The target is an ATP-binding protein of an ABC transporter from Clostridia, the kind of subunit that uses ATP to power transport across a membrane. The sequence shown may be one domain of it.

Target sequence: MKLHDISVSFGDKTVLSAFSGDFSAGITCLRGPSGGGKTTLLRVLAGLQAPTRGRVEHPFLRPSFLFQEDRLFPWLTAEQNVAAVLPESDGSKAALWLAAVELSAEGAAYPAQLSGGMQRRVALARALCYPGDALLLDEPFKGLDPPLMRRLIPLILRQTVPVIVATHSEEEVALLGGRVIAL

The binder is a small helical protein of 66 residues, and we start from this one.

Starting design: MLSAEEIYEELKKTGLIIINDEKVKENMKRIFEEKLGEKGLEAIKKYLEEMEKYLPEEFRRERRRR

Now the site. The target offers a largely greasy surface: F73, W75 and L76 in one stretch, A84, V85, L86 and P87 in another, with F65 and Y130 nearby. Charge is scattered through it, with R62, R71 and R126 positive and E88 negative. The binder reaches this surface with its first three helices and with the loop that joins helices 1 and 2, residues 16 to 21.

Nobody has tested any of this at the bench: the structures and the effects on binding are all model predictions. We take one candidate at a time, and each is compared with the baseline, the best design so far.

Candidate 1: N20D

We begin in the binder's loop. N20's side chain hydrogen-bonds to the backbone of the target's L61. The swap to aspartate keeps the size about the same and adds a negative charge.

For the N20D variant, we'd expect binding to be on par with the baseline's, so the baseline stays. D20 has no steady contact with the target, and neighboring D21 loses its place against the target's R62. Those losses don't explain an even result; perhaps the original hydrogen bond contributes little.

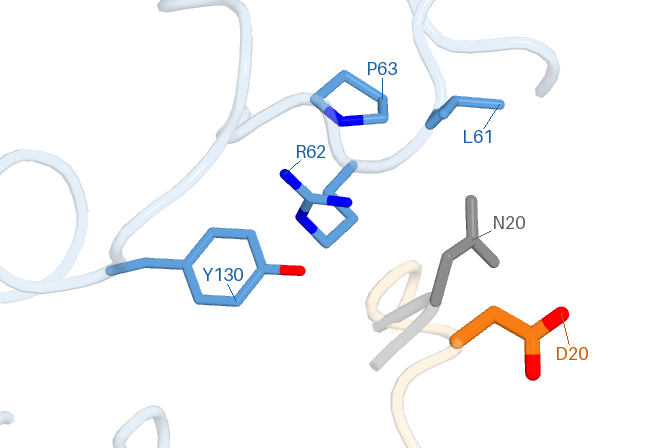
In this close-up of N20D, the old side chain is gray, the new one orange, and the target's L61, R62, P63 and Y130 are blue. In every panel, a dashed line is a polar contact in that particular model; the text goes by what most predictions agree on, which may be fewer bonds.

Candidate 2: D21Q/I44M

One residue along, the binder's D21 rests against the target's R62. Over in helix 3, I44 sits against W75. This candidate makes D21 a neutral glutamine and I44 a flexible methionine.

For the D21Q/I44M variant, the predicted binding affinity holds steady, and the baseline is kept. Q21 still touches R62 and M44 still touches W75. A43 also reaches W75, and M51 reaches R71. With both original contacts preserved, an even result is easy to accept.

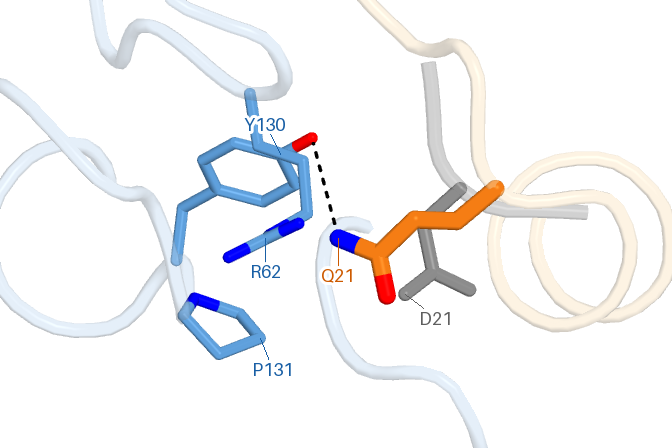
Close-up of D21Q beside the target's R62, Y130 and P131.

Candidate 3: N27A/Y47E

N27, in helix 2, is a busy residue. Its side chain hydrogen-bonds to S89 and to the backbone of the target's A83, L86 and S89, and it rests against P87 and E88. Y47, in helix 3, lies against F73, P74 and W75 and hydrogen-bonds to the backbone of R71. The swaps put alanine at 27 and glutamate at 47.

Looked at N27A/Y47E today. Predicted call: reduces binding. The baseline stands. The model can't place either new side chain with confidence, so there are no new contacts to read. Alanine has no polar group to replace asparagine's hydrogen bonds, and glutamate has no aromatic ring for the greasy patch. Either loss could matter, and the pair can't tell us which.

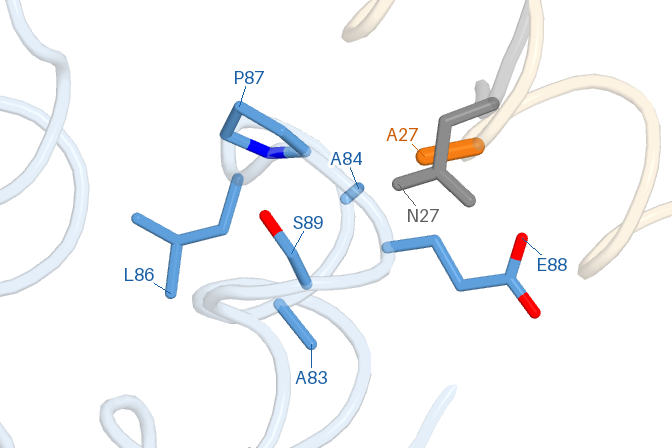
Close-up of N27A, with the target's A83, A84, L86, P87, E88 and S89 drawn.

Candidate 4: L36P/M51L

L36, in helix 2, sits against the target's W75, while M51, in helix 3, only grazes R71. Here proline replaces the first and leucine the second.

Once L36P/M51L is in the sequence, affinity is predicted to be unchanged, and the baseline stays put. Neither new residue holds a steady contact, and N27 trades its hydrogen bond with S89 for simple packing. That is a surprise, because proline usually disturbs a helix. The contacts don't explain why nothing is lost overall.

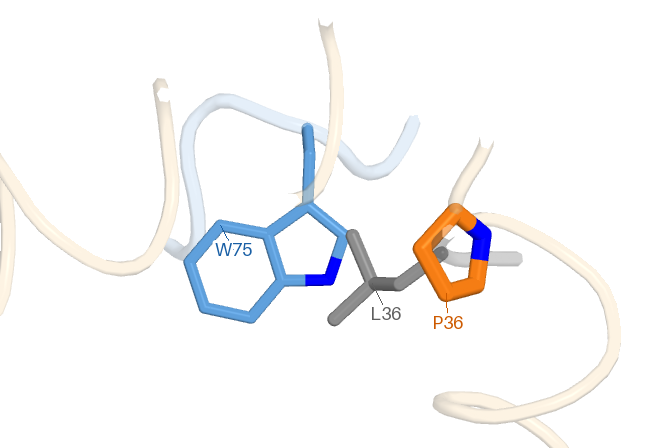
Close-up of L36P next to the target's W75.

Candidate 5: N27E

Back to N27 and its hydrogen bonds around the target's A83, L86 and S89, this time with a single swap. Glutamate is longer than asparagine and negatively charged.

For the N27E variant, we'd expect binding to be weaker than the baseline's, so the baseline is unchanged. E27 has no reliable placement in the model. A likely reason is charge: the target's own E88 is right there, and two negative side chains repel.

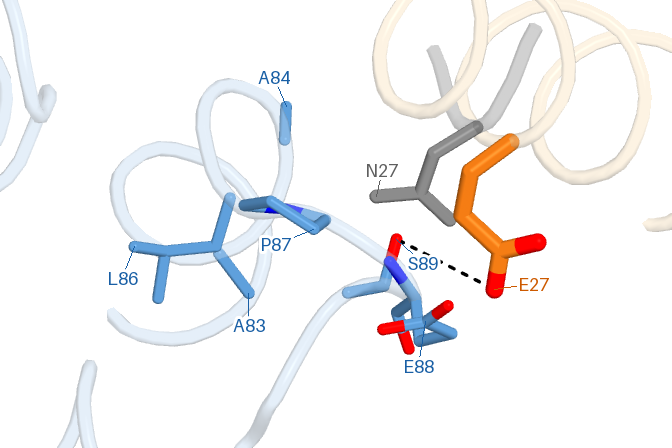
Close-up of N27E, with the target's A83, A84, L86, P87, E88 and S89 drawn.

Candidate 6: K39E/M51Q

K39, in helix 3, has no steady contact with the target, and M51 just brushes R71. The swaps reverse the charge at 39 and put a polar glutamine at 51.

For the K39E/M51Q variant, the predicted binding affinity improves by a large margin, and both swaps go into the new baseline. E39 still touches nothing. Q51 now hydrogen-bonds to R71, as does T14, while L16 reaches F67 and D21 forms a salt bridge with R62. A polar side chain plausibly suits charged R71 better than methionine does, though the two swaps were never separated.

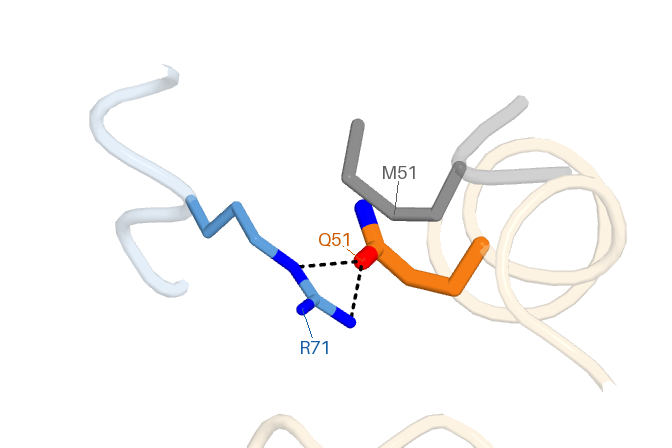
Close-up of M51Q beside the target's R71.

Candidate 7: E33K

E33 is in helix 2 and has no steady contact with the target. The swap turns a negative side chain into a positive one.

Looked at E33K today. Predicted call: enhances binding. E33K joins the baseline. K33 doesn't touch the target either, but the whole pose shifts. L2, E10 and L11 of the binder now rest against W75, while T14 gives up its hydrogen bonds to R71 and L16 leaves F67. The extra cover on W75 may help, but the contacts don't show how a change at 33 brings it about.

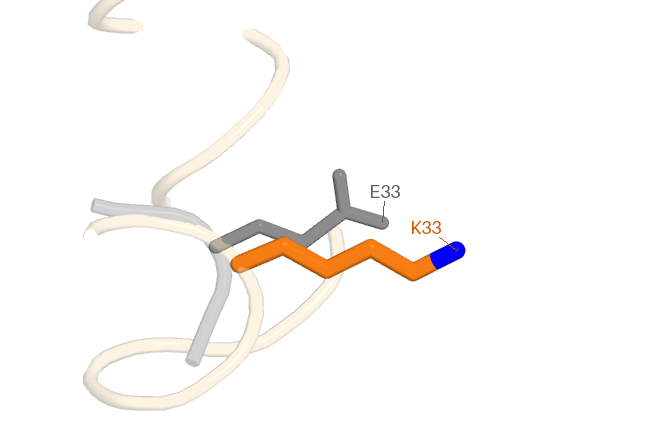
Close-up of E33K, where no target residue is close enough to be drawn.

Candidate 8: V24M/F59I

V24, in helix 2, nestles against the target's V85, L86 and P87. F59, in helix 4, sits against L61. The candidate brings in a longer methionine and a non-aromatic isoleucine.

Once V24M/F59I is in the sequence, affinity is predicted to be much lower, and the baseline holds. Oddly, M24 gains contacts, adding Y130 and P131, and I59 keeps L61. The losses are next door: I19 leaves Y130, K23 leaves P87, and I18 drops a backbone hydrogen bond to Y130. The longer methionine may be crowding its neighbors.

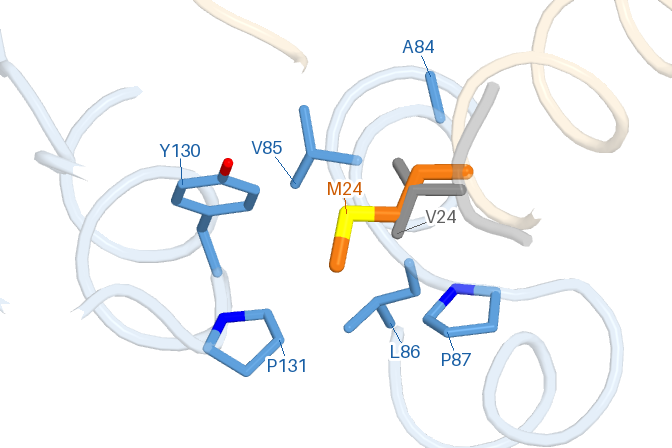
Close-up of V24M among the target's A84, V85, L86, P87, Y130 and P131.

Candidate 9: N20H/E58S

We return to N20, which in the current baseline hydrogen-bonds to the backbone of L61, rests on R62, and makes hydrogen bonds through its own backbone to R62 and Y130. E58, in helix 4, has no steady contact. They become histidine and serine.

For the N20H/E58S variant, we'd expect binding to be stronger than the baseline's, and both swaps are carried forward. H20 keeps its packing on R62 and its backbone hydrogen bond to Y130, but not the link to L61. T14 now meets L72 and I18 meets F65, while R30 loses its salt bridge with E88. With contacts both won and lost, the list doesn't settle the cause.

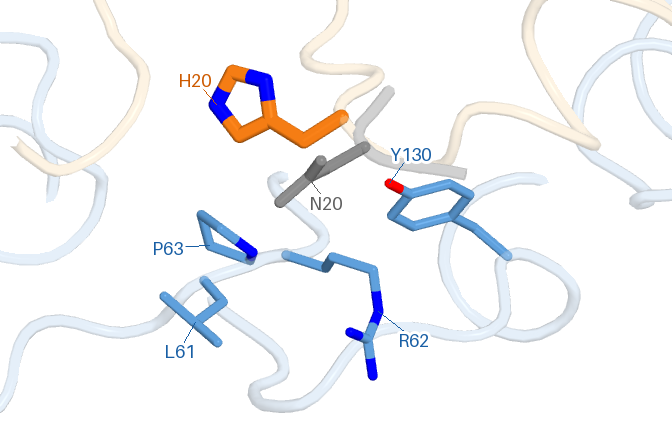
Close-up of N20H with the target's L61, R62, P63 and Y130.

Candidate 10: H20V/N27F

Now H20, against the target's R62, becomes valine, and N27, with its hydrogen bonds to A83, L86 and S89, becomes phenylalanine.

For the H20V/N27F variant, the predicted binding affinity declines sharply, so the baseline remains. Neither new side chain gets a trustworthy position. Phenylalanine is bulky and can't form asparagine's side-chain hydrogen bonds, which may be much of the trouble, but valine arrives at the same time.

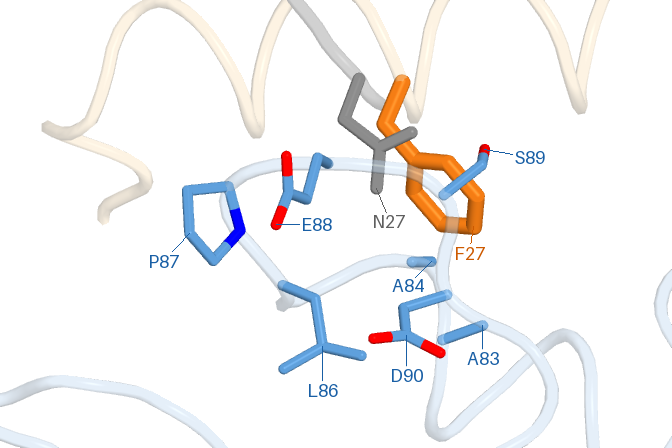
Close-up of N27F, laid onto the earlier design's pose, near the target's A83, A84, L86, P87, E88, S89 and D90.

Candidate 11: N27D

N27 again, alone, with the same hydrogen bonds at stake. Aspartate is nearly the same size and shape as asparagine; the main difference is its negative charge.

Looked at N27D today. Predicted call: reduces binding, and by a lot. The baseline stays. The model finds no dependable position for D27. Since size hardly changes, charge is the natural suspect, with the target's E88 close by.

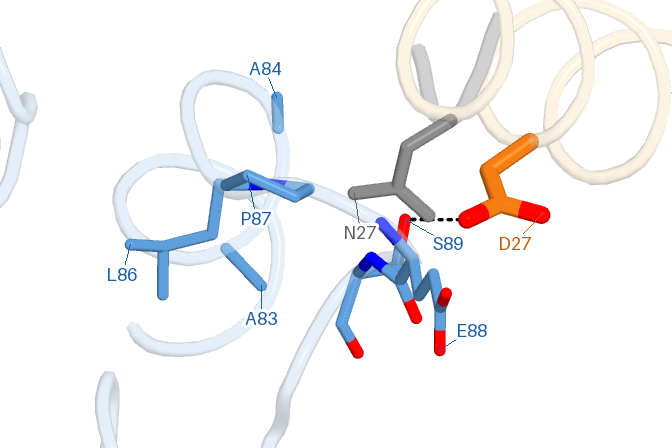
Close-up of N27D, with the target's A83, A84, L86, P87, E88 and S89 drawn.

Candidate 12: I17Q/M28I

I17, in the loop, rests against the target's R71, F73 and R126. M28, in helix 2, covers F73 and A84. The swaps are to polar glutamine and branched isoleucine.

Once I17Q/M28I is in the sequence, affinity is predicted to be lower, and the baseline is kept. I28 holds the same contacts as before. Q17 keeps R126 and picks up V85, but lets go of R71 and F73. Glutamine is a poorer partner for greasy F73, which may explain part of the drop.

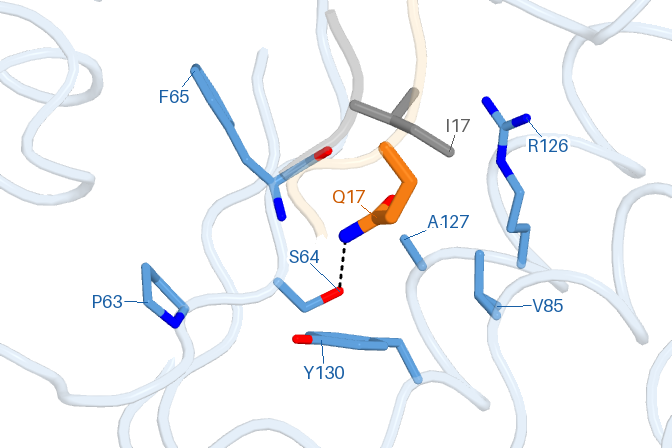
Close-up of I17Q near the target's P63, S64, F65, V85, R126, A127 and Y130.

Candidate 13: H20V/Y54M

H20V returns with a new partner. H20 touches R62 and has its backbone hydrogen bond to Y130; Y54, in helix 3, sits against the target's L48 and becomes methionine.

For the H20V/Y54M variant, we'd expect binding to be much weaker than the baseline's, which therefore stands. V20 still rests on R62 but loses the hydrogen bond to Y130, and M54 makes no steady contact. T14 also leaves L72. Losing contacts at both sites fits the drop, without dividing the blame.

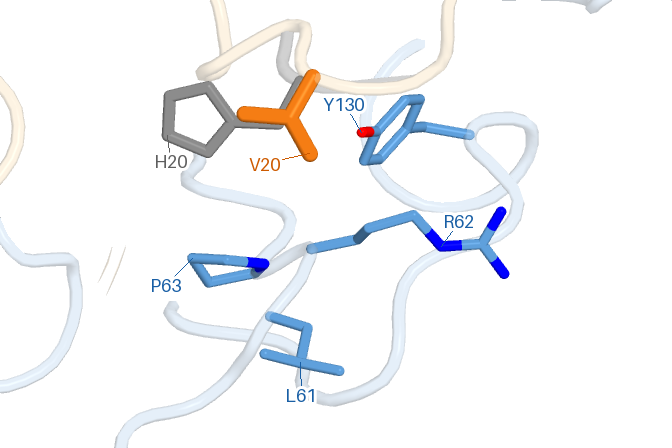
Close-up of H20V with the target's L61, R62, P63 and Y130.

Candidate 14: K23E/F32Y

Both swaps are in helix 2. K23 leans on the target's P87, and F32 covers F73, W75 and L76. Glutamate reverses the charge at 23, and tyrosine adds a hydroxyl at 32.

For the K23E/F32Y variant, the predicted binding affinity declines sharply, and the baseline is unchanged. E23 only skims P87. Y32 keeps L76 but loses F73 and W75. A polar hydroxyl may sit badly in such a greasy spot, though K23E could share the cost.

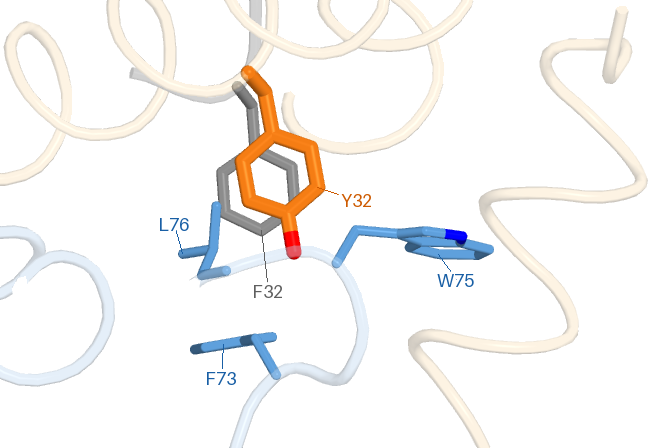
Close-up of F32Y against the target's F73, W75 and L76.

Candidate 15: V24T/F32M

V24 touches V85, L86, P87, Y130 and P131 in this baseline, and F32 again covers F73, W75 and L76. They become threonine and methionine.

Looked at V24T/F32M today. Predicted call: reduces binding, again by a wide margin. The baseline holds. T24 keeps only V85 and L86, and M32 only W75. Threonine is more polar than valine and methionine lacks an aromatic ring, so both are plausibly worse fits here.

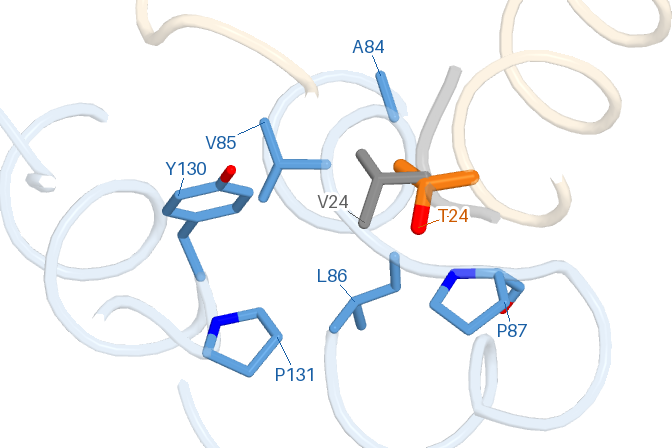
Close-up of V24T among the target's A84, V85, L86, P87, Y130 and P131.

Candidate 16: I19V

I19, in the loop, sits against the target's V85 and Y130. This lone swap trims the side chain by one carbon.

Once I19V is in the sequence, affinity is predicted to be lower, so the baseline stays. V19 loses V85 and only grazes Y130, and D21 lets go of both R62 and Y130. The shorter side chain probably fills the space less well.

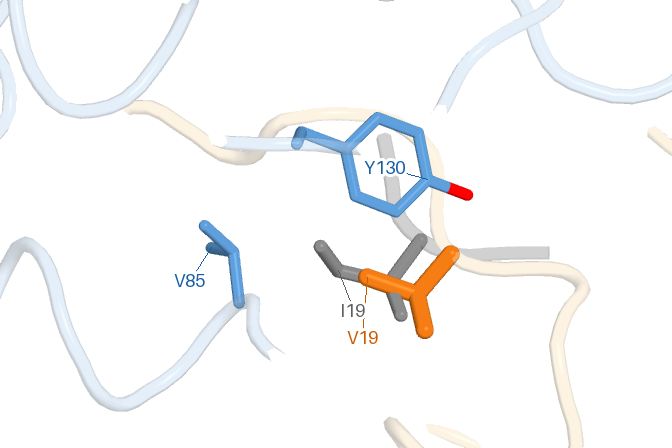
Close-up of I19V beside the target's V85 and Y130.

Candidate 17: M28S/L36V

M28 covers the target's F73 and A84, and L36 sits against W75. Both shrink, to serine and valine.

For the M28S/L36V variant, we'd expect binding to be much weaker than the baseline's, and the baseline is kept. S28 scarcely reaches A84 and V36 scarcely reaches W75, while I7 leaves W75 too. Smaller side chains, one of them polar, likely leave the greasy surface less covered.

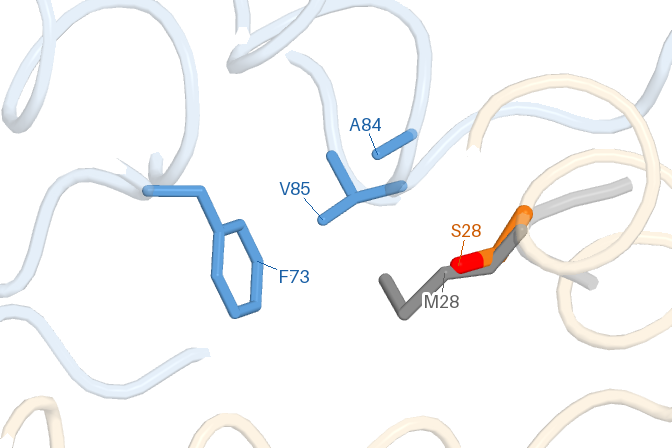
Close-up of M28S near the target's F73, A84 and V85.

So the overall best is the baseline set at N20H/E58S, which also carries K39E, M51Q and E33K. Its predicted binding is far stronger than the starting design's.

Final design: MLSAEEIYEELKKTGLIIIHDEKVKENMKRIFKEKLGEEGLEAIKKYLEEQEKYLPESFRRERRRR

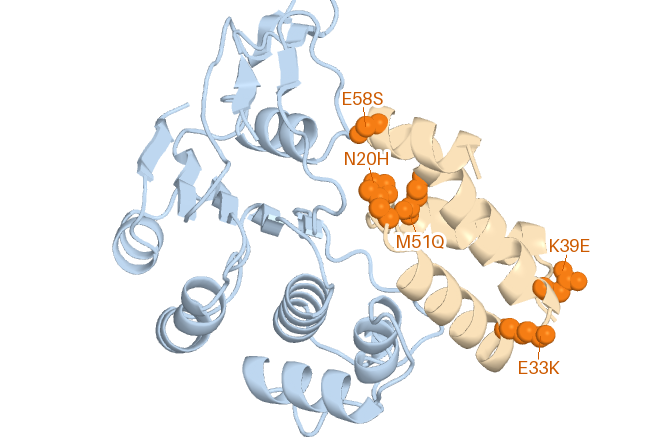
The whole final complex, with the target pale blue, the binder pale orange, and the side chains that differ from the start shown as orange spheres.

What does this target want from a binder? The predictions favor asparagine at binder position 27, facing the target's A83, L86, P87, E88 and S89. All four replacements come out worse, and glutamate and aspartate do so alone, so keep negative charge away from there.

Around it, the predictions favor greasy side chains that fit. Isoleucine at 19 beats valine in a clean comparison. Valine at 24, methionine at 28 and phenylalanine at 32 each sit in two losing pairs, so the case for keeping them is good but not isolated. Isoleucine at 17, against F73, has one losing pair behind it. Position 36 stays open: proline appears in an even pair, valine in a losing one.

At 20, histidine arrives with a gain and valine appears in two large losses, always with a partner. Glutamine at 51 comes with the largest single gain, yet its hydrogen bond to R71 is absent from the final pose, so treat that explanation with care. And E33K is a reminder that a residue touching nothing can still shift the prediction.